Engineer: The target is a C-type lysozyme inhibitor domain-containing protein from Cyanophyceae: MRKSIIKKILPAFLFSAILPMTLIQESASAGEAFCVIKGAYNEILFRDQCIFEQFGGNGSFSIWAKSGLIANRESISVYIVQPGIAEVRGLTTAGINSRWGEAKRSNSDRACWVGEDFTICAY

The starting nanobody, numbered sequentially, is: QVKLQESGGGLVQPGGSLRLSCASSVPSSSLQRMGWYRQAPGKQRELVAGIIPKGFEIYADSVKGRFTISRDDAKNTVFLQMNSLTTEDTAVYYCNARKPKRRRIKFYWGQGTQVTVSS

The two are predicted to dock like this:
Amino acid sequence: MRKSIIKKILPAFLFSAILPMTLIQESASAGEAFCVIKGAYNEILFRDQCIFEQFGGNGSFSIWAKSGLIANRESISVYIVQPGIAEVRGLTTAGINSRWGEAKRSNSDRACWVGEDFTICAY
Amino acid sequence: QVKLQESGGGLVQPGGSLRLSCASSVPSSSLQRMGWYRQAPGKQRELVAGIIPKGFEIYADSVKGRFTISRDDAKNTVFLQMNSLTTEDTAVYYCNARKPKRRRIKFYWGQGTQVTVSS
């Protein structure tokens, strides 16, 4: 007496390793970047390679030129005060932390921080 | 509190060399940048060279190719190798470090070391 039972074989593919969410932490706390800084009339104040260094563990950073000044400052620092919102200061050649003002991270270009009379982008 | 101690200044002939050292009282890897400024009589203090923890180096155009900055994190020390010196390099050289603190960059200065390039 023949009765064939058709076994449905489910492929057991639940052995593909769900790799743990191992973060690839690139600790790019410093490095070469390309910086664009614009003034109150959207004019270019700086467009060149720059040095980029993060600090504070919250996305705050400083930028400076590879030589000379960056937008007439020794450096520019972006202090994250809450997600997408920063205070920006320019360090003068006299060592004064001159306040540029508040900036918001741009939604159309995530590399950019936009203030009332300035824009800072680091690529 | 960051304290910086310079050494290695002195008198040297034109074309000669000097090596400056600056030891930090804190881990040099904890500072955003260490480097050197100089001030000649009657002139403003100017950046000479800087180095960051990842080893990126920054130079004034007037010293590029003649001066080399380096760091030894085991000693919390930065060095400035100054070659092909001219009388235009005569100045007080100040070690500098910078550290972010509460929405500003704080500068720390050494007391300075005299470099004199003269026949």

Analyst: All structures and outcomes here are computed, not measured.

Engineer: With F56W and Y59P, is predicted binding stronger or weaker?

Analyst: Much weaker. In CDR2, F56 packs against target G31, while Y59 grazes target K66 and S67. The variant has no reliable pose, and neither substitution can be singled out.

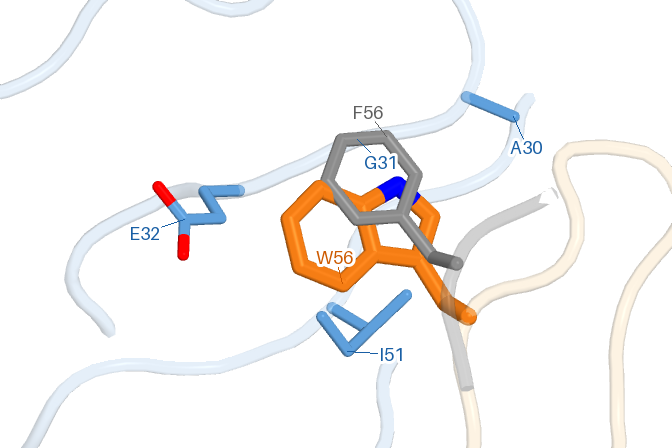
F56W near target G31 and I51, with the old side chain gray, the new orange and target residues blue. These views use one predicted model apiece and draw its polar contacts as dashes; some don't hold up in repeat predictions, and the text doesn't count them.

Engineer: Would Q32F outcompete the running best?

Analyst: No, it is predicted to lose badly. Q32 in CDR1 rests against target E53 and W64 and hydrogen-bonds to target S62. Phenylalanine cannot make that bond, which may be why no convincing pose emerges.

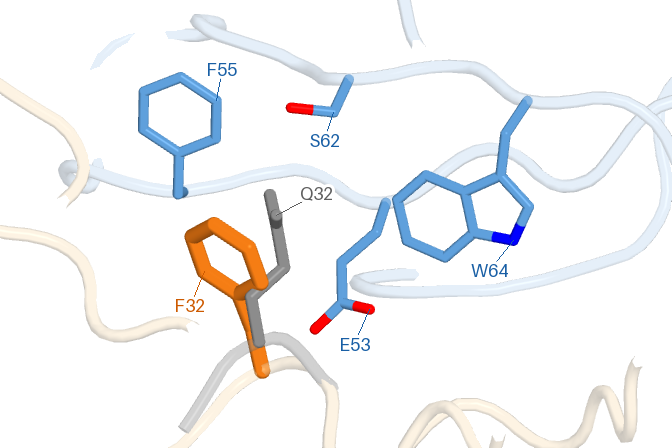
Q32F, laid onto the earlier pose, near target E53, S62 and W64.

Engineer: Does K54N make the binder stick better?

Analyst: No, modelled binding is far worse. K54 in CDR2 lies against target A30, and the variant's placement is uncertain. That modest contact hardly explains the drop.

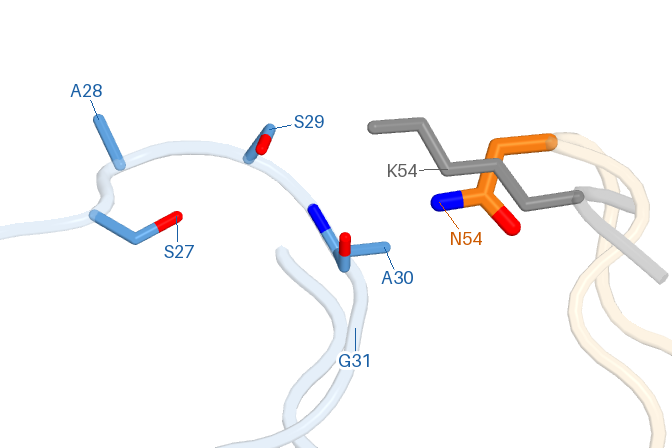
K54N near target S29, A30 and G31.

Engineer: If the running best acquires I52F and F56T, which way does binding move?

Analyst: Downward, in the prediction. Binder position 52 keeps target W64 and adds I51, while T56 trades target G31 for I51. However, binder I58 loses target W64 and R103 loses target Y79, possibly outweighing those gains.

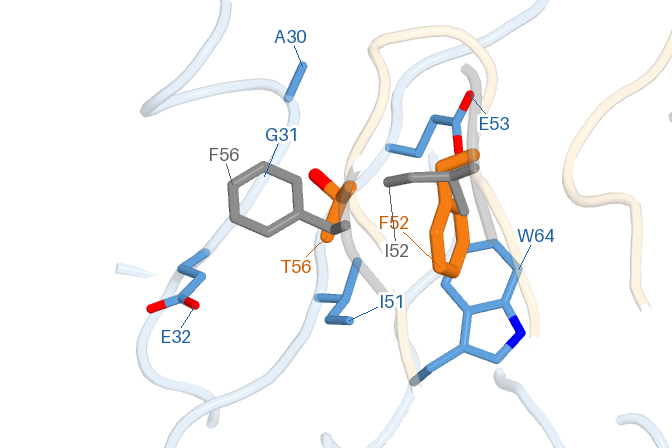
I52F and F56T near target G31, I51 and W64.

Engineer: Would you call a binder with K54P and R104G stronger or weaker?

Analyst: Far weaker, as modelled. K54 touches target A30, while R104 in CDR3 meets target N97 and makes a backbone hydrogen bond with target Y79. With no dependable pose for the variant, the cause stays unclear.

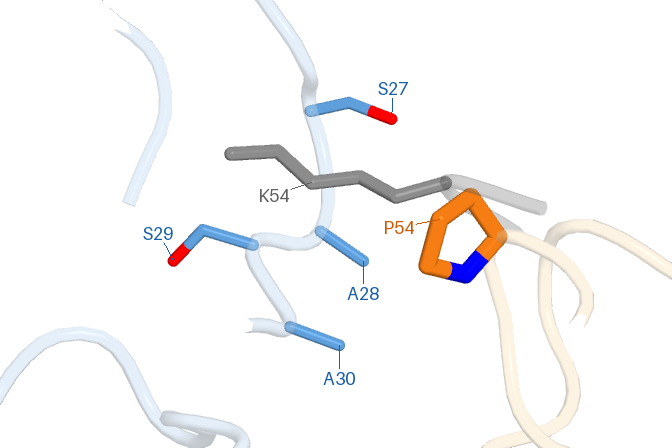
K54P near target S29 and A30.

Engineer: Would P53R beat the running best?

Analyst: Yes, it is predicted to, and becomes the running best. Proline in CDR2 only brushes target E53, whereas arginine forms a salt bridge with it. That charge pairing plausibly drives the gain. Binder I52 and F56 also reach target I51 and R98 pairs with target E74, although some packing on target W64 and A30 goes.

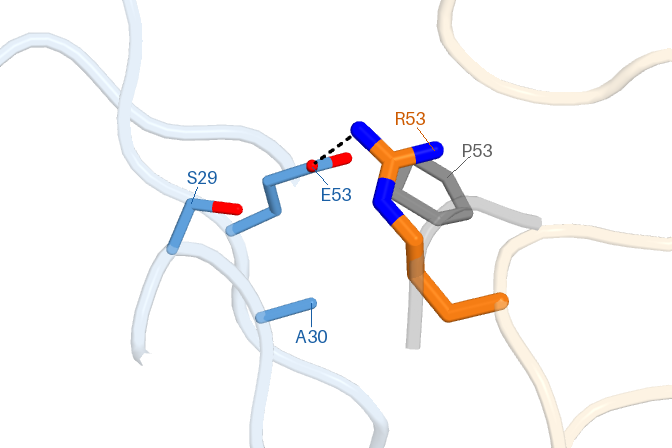
P53R near target E53, with the old binder laid onto the new pose.

Engineer: Do F56Y and R102G improve binding?

Analyst: Yes, predicted binding improves, and both carry forward. Y56 keeps the packing on target I51 and adds a hydrogen bond to target E32, as its hydroxyl allows. R102 in CDR3 has no stable contact, and glycine skims target F55 and G56. The pose shifts: binder framework Y37 engages target E74, A94 and G95, while R103 leaves target Y79, V81 and E87. The credit cannot be divided.

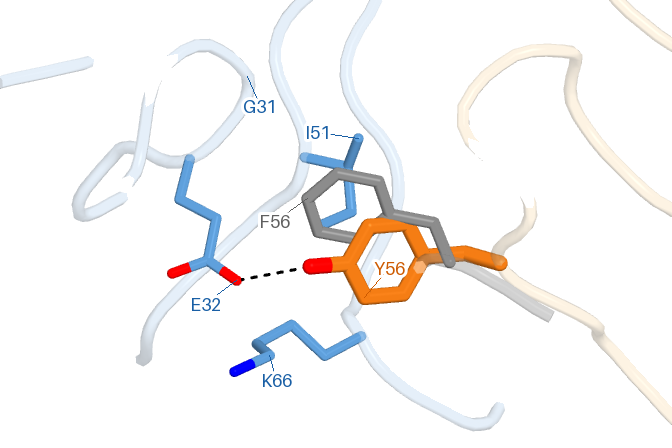
F56Y near target E32 and I51.

Engineer: Where would I52Q, Y56Q, P100T and G102P move binding?

Analyst: Sharply downward, by the prediction. Both glutamines lose target I51, and Q56 swaps target E32 for the backbone of target K66. T100 still meets target F55, P102 grazes target G56, and binder Q32 loses target S62 and W64. Polar side chains may suit the hydrophobic I51 poorly.

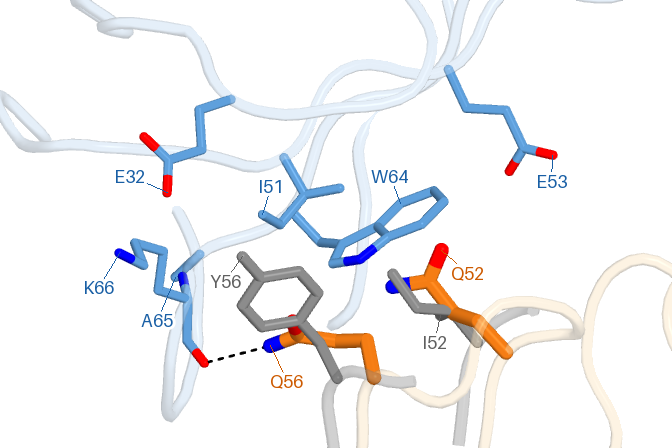
Y56Q and I52Q near target E32, I51, W64 and K66.

Engineer: Stronger or weaker with Q32H, Y56N, I105M and F107T?

Analyst: Much weaker in the model, with no trustworthy pose. All four original residues make contacts: Q32 with target S62, Y56 with E32 and I51, and in CDR3, I105 with F55 and Y79, and F107 with L91 and N97. Any of the substitutions could be responsible.

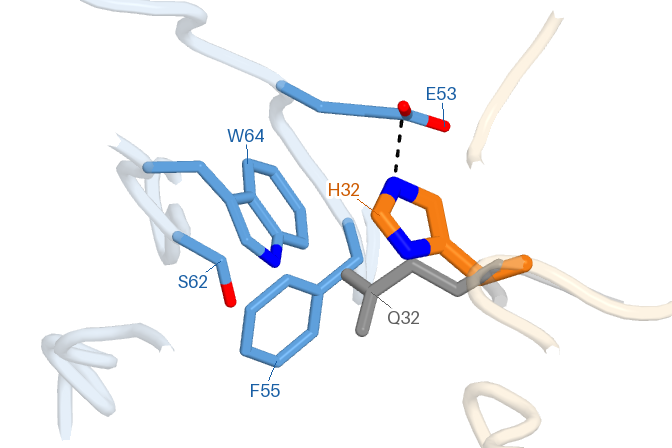
Q32H near target E53, S62 and W64.

Engineer: Would I58M with R103K outcompete the running best?

Analyst: No, the predicted loss is large. Binder position 58 goes from grazing target W64 to packing against it, and binder R33 joins in. R103 rests on target N58, which lysine only brushes. These small changes leave the size of the loss unexplained.

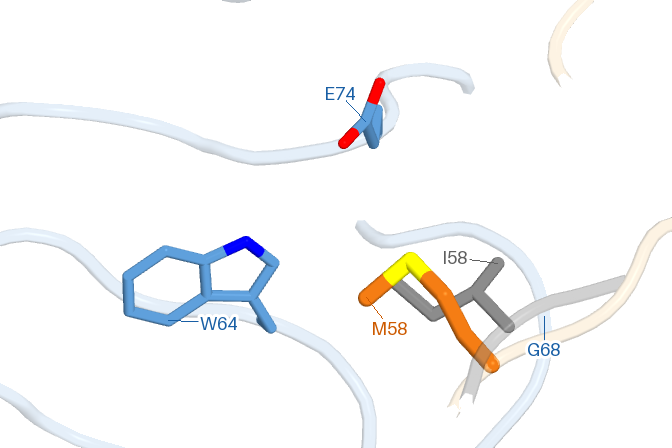
I58M near target W64, G68 and E74.

Engineer: Do G102P and F107Y help it stick?

Analyst: No, computed binding worsens. Yet P102 gains a backbone hydrogen bond with target N58, and Y107 keeps target L91 and N97 while adding a hydrogen bond to the latter. The contacts do not account for this, though proline might constrain the loop unfavorably.

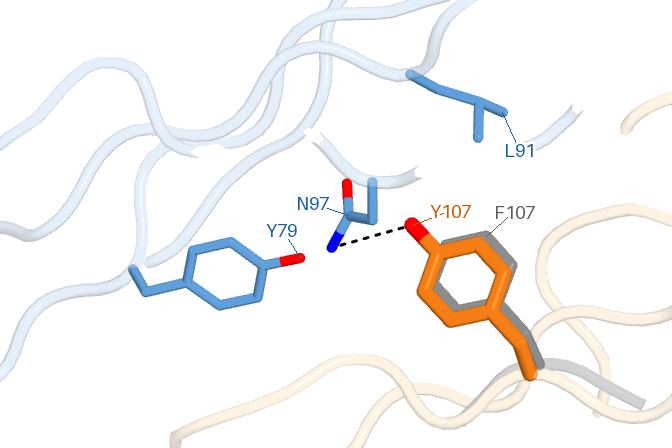
F107Y near target L91 and N97.

Engineer: Which direction does binding take with K54G, R98Q, P100Y and R104G?

Analyst: Upward, as predicted, so all four join the running best. Y100 keeps proline's contact with target F55 and adds packing and a hydrogen bond with target E53. That looks a likely contributor, though it is not isolated. Binder positions 54 and 104 have little contact before or after, so their long side chains appear dispensable here. Binder I58 gains target L69 and Y37 packs on target E74, while positions 98 and 32 lose hydrogen bonds to target S75 and S62, respectively.

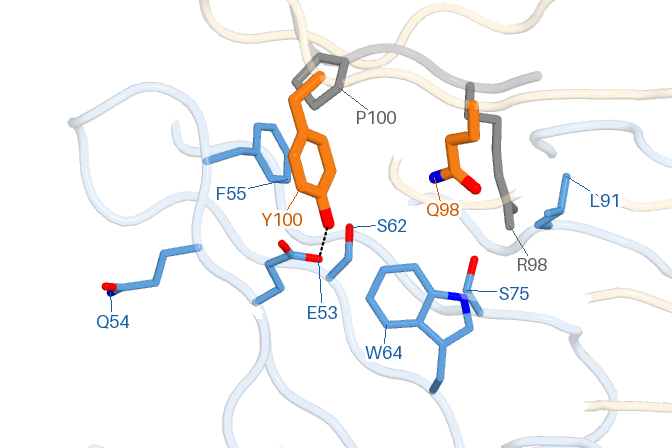
P100Y and R98Q near target E53, F55, W64 and S75.

Engineer: Do G102D and F107Y make a stronger or weaker binder?

Analyst: A far weaker one, in the prediction. D102 merely skims target G56, and Y107 packs on target L91 and N97 as phenylalanine does, so the contacts reveal little. Both pairs containing F107Y lose, but both also replace binder G102.

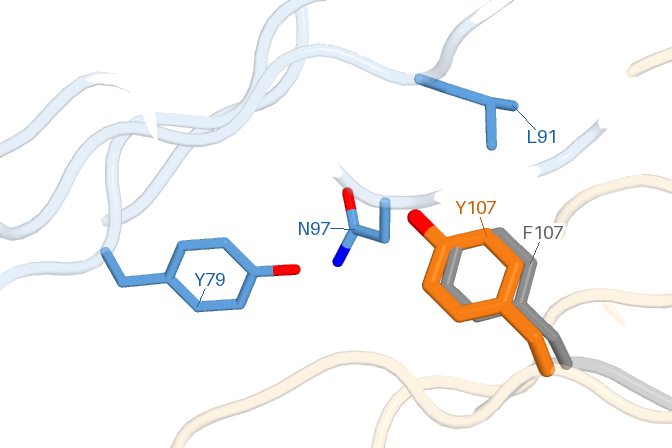
F107Y near target Y79, L91 and N97.

Engineer: Would I52F, I58V, Y100E and I105L together beat the running best?

Analyst: No, they are expected to lose heavily. E100 loses target E53, where like charges may repel, and L105 gives up packing on target F55 and Y79. F52 adds target A30, while V58 trades target G68 and L69 for I51. The pose moves, breaking binder R33's salt bridge with target E74 and Y37's packing on target A94 and G95.

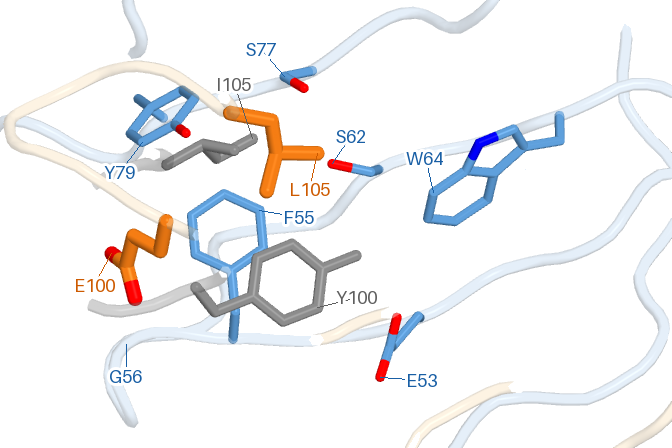
Y100E and I105L near target E53, F55 and Y79.

Engineer: Is binding better with Y56R, Y100L, G102R and I105L?

Analyst: No, it is modelled as far worse, without a settled pose. The tyrosines that hydrogen-bond to target E32 and E53 are gone, as is the isoleucine against target F55 and Y79, and arginine replaces a glycine near target G56. Their separate effects are unknown.

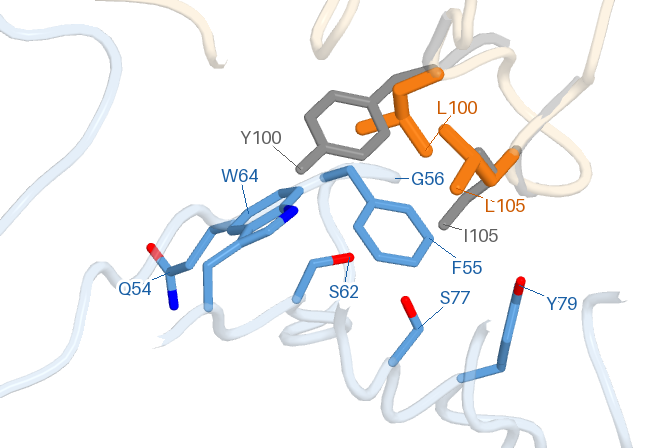
Y100L and I105L, laid onto the earlier pose, near target F55, W64 and Y79.

Engineer: Where do R53T and F107L send binding?

Analyst: Steeply downward, by the prediction. T53 has a hydrogen bond to target E53 in place of the salt bridge, and L107 keeps target L91 but exchanges N97 for G95. Binder Y100 gains a hydrogen bond to target S62, while I58 loses target L69. Losing the charge pair plausibly matters, though the leucine may contribute.

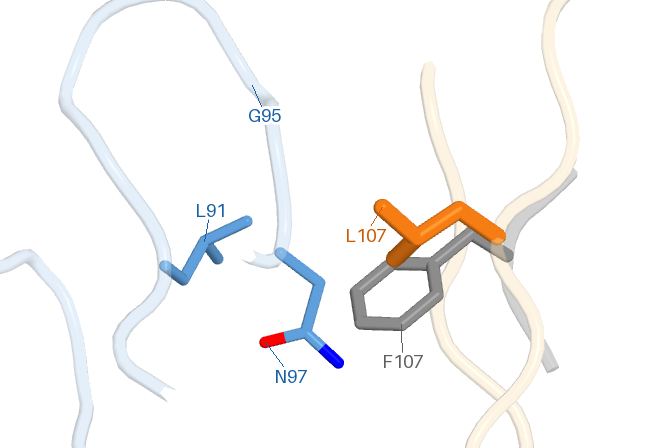
F107L near target L91, G95 and N97.

Engineer: Which design is best overall?

Analyst: The one carrying P53R, K54G, F56Y, R98Q, P100Y, R102G and R104G. It is predicted to bind far better than the start, with a confidently modelled interface: QVKLQESGGGLVQPGGSLRLSCASSVPSSSLQRMGWYRQAPGKQRELVAGIIRGGYEIYADSVKGRFTISRDDAKNTVFLQMNSLTTEDTAVYYCNAQKYKGRGIKFYWGQGTQVTVSS

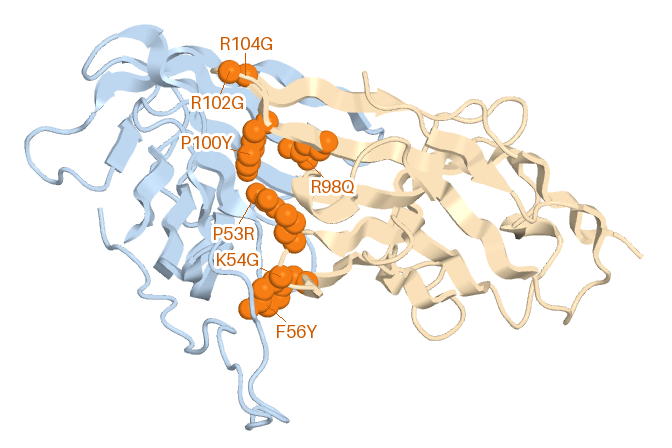
The final complex, target pale blue and binder pale orange, with side chains that differ from the start as orange spheres.

Engineer: What does this target want from a binder?

Analyst: The predictions favor partners for its glutamates: binder R53 and Y100 at target E53, Y56 at E32, and R33 and Y37 at E74. Only the arginine at 53 is supported by a gain from a single substitution.

They also favor hydrophobic packing: binder I52 on target I51 and W64, I58 on G68 and L69, Y100 and I105 on F55, and F107 on L91. The framework contributes too, with binder Y37, Q44, R45, L47 and W109 along target T93 to G95.

They disfavor phenylalanine at binder position 32 and, in the earlier setting, asparagine at 54, although the best design tolerates glycine there. With less certainty, since these come in combinations, they argue against an acid facing target E53, losing the tyrosines at 56 and 100, or replacing binder I52, G102, I105 or F107.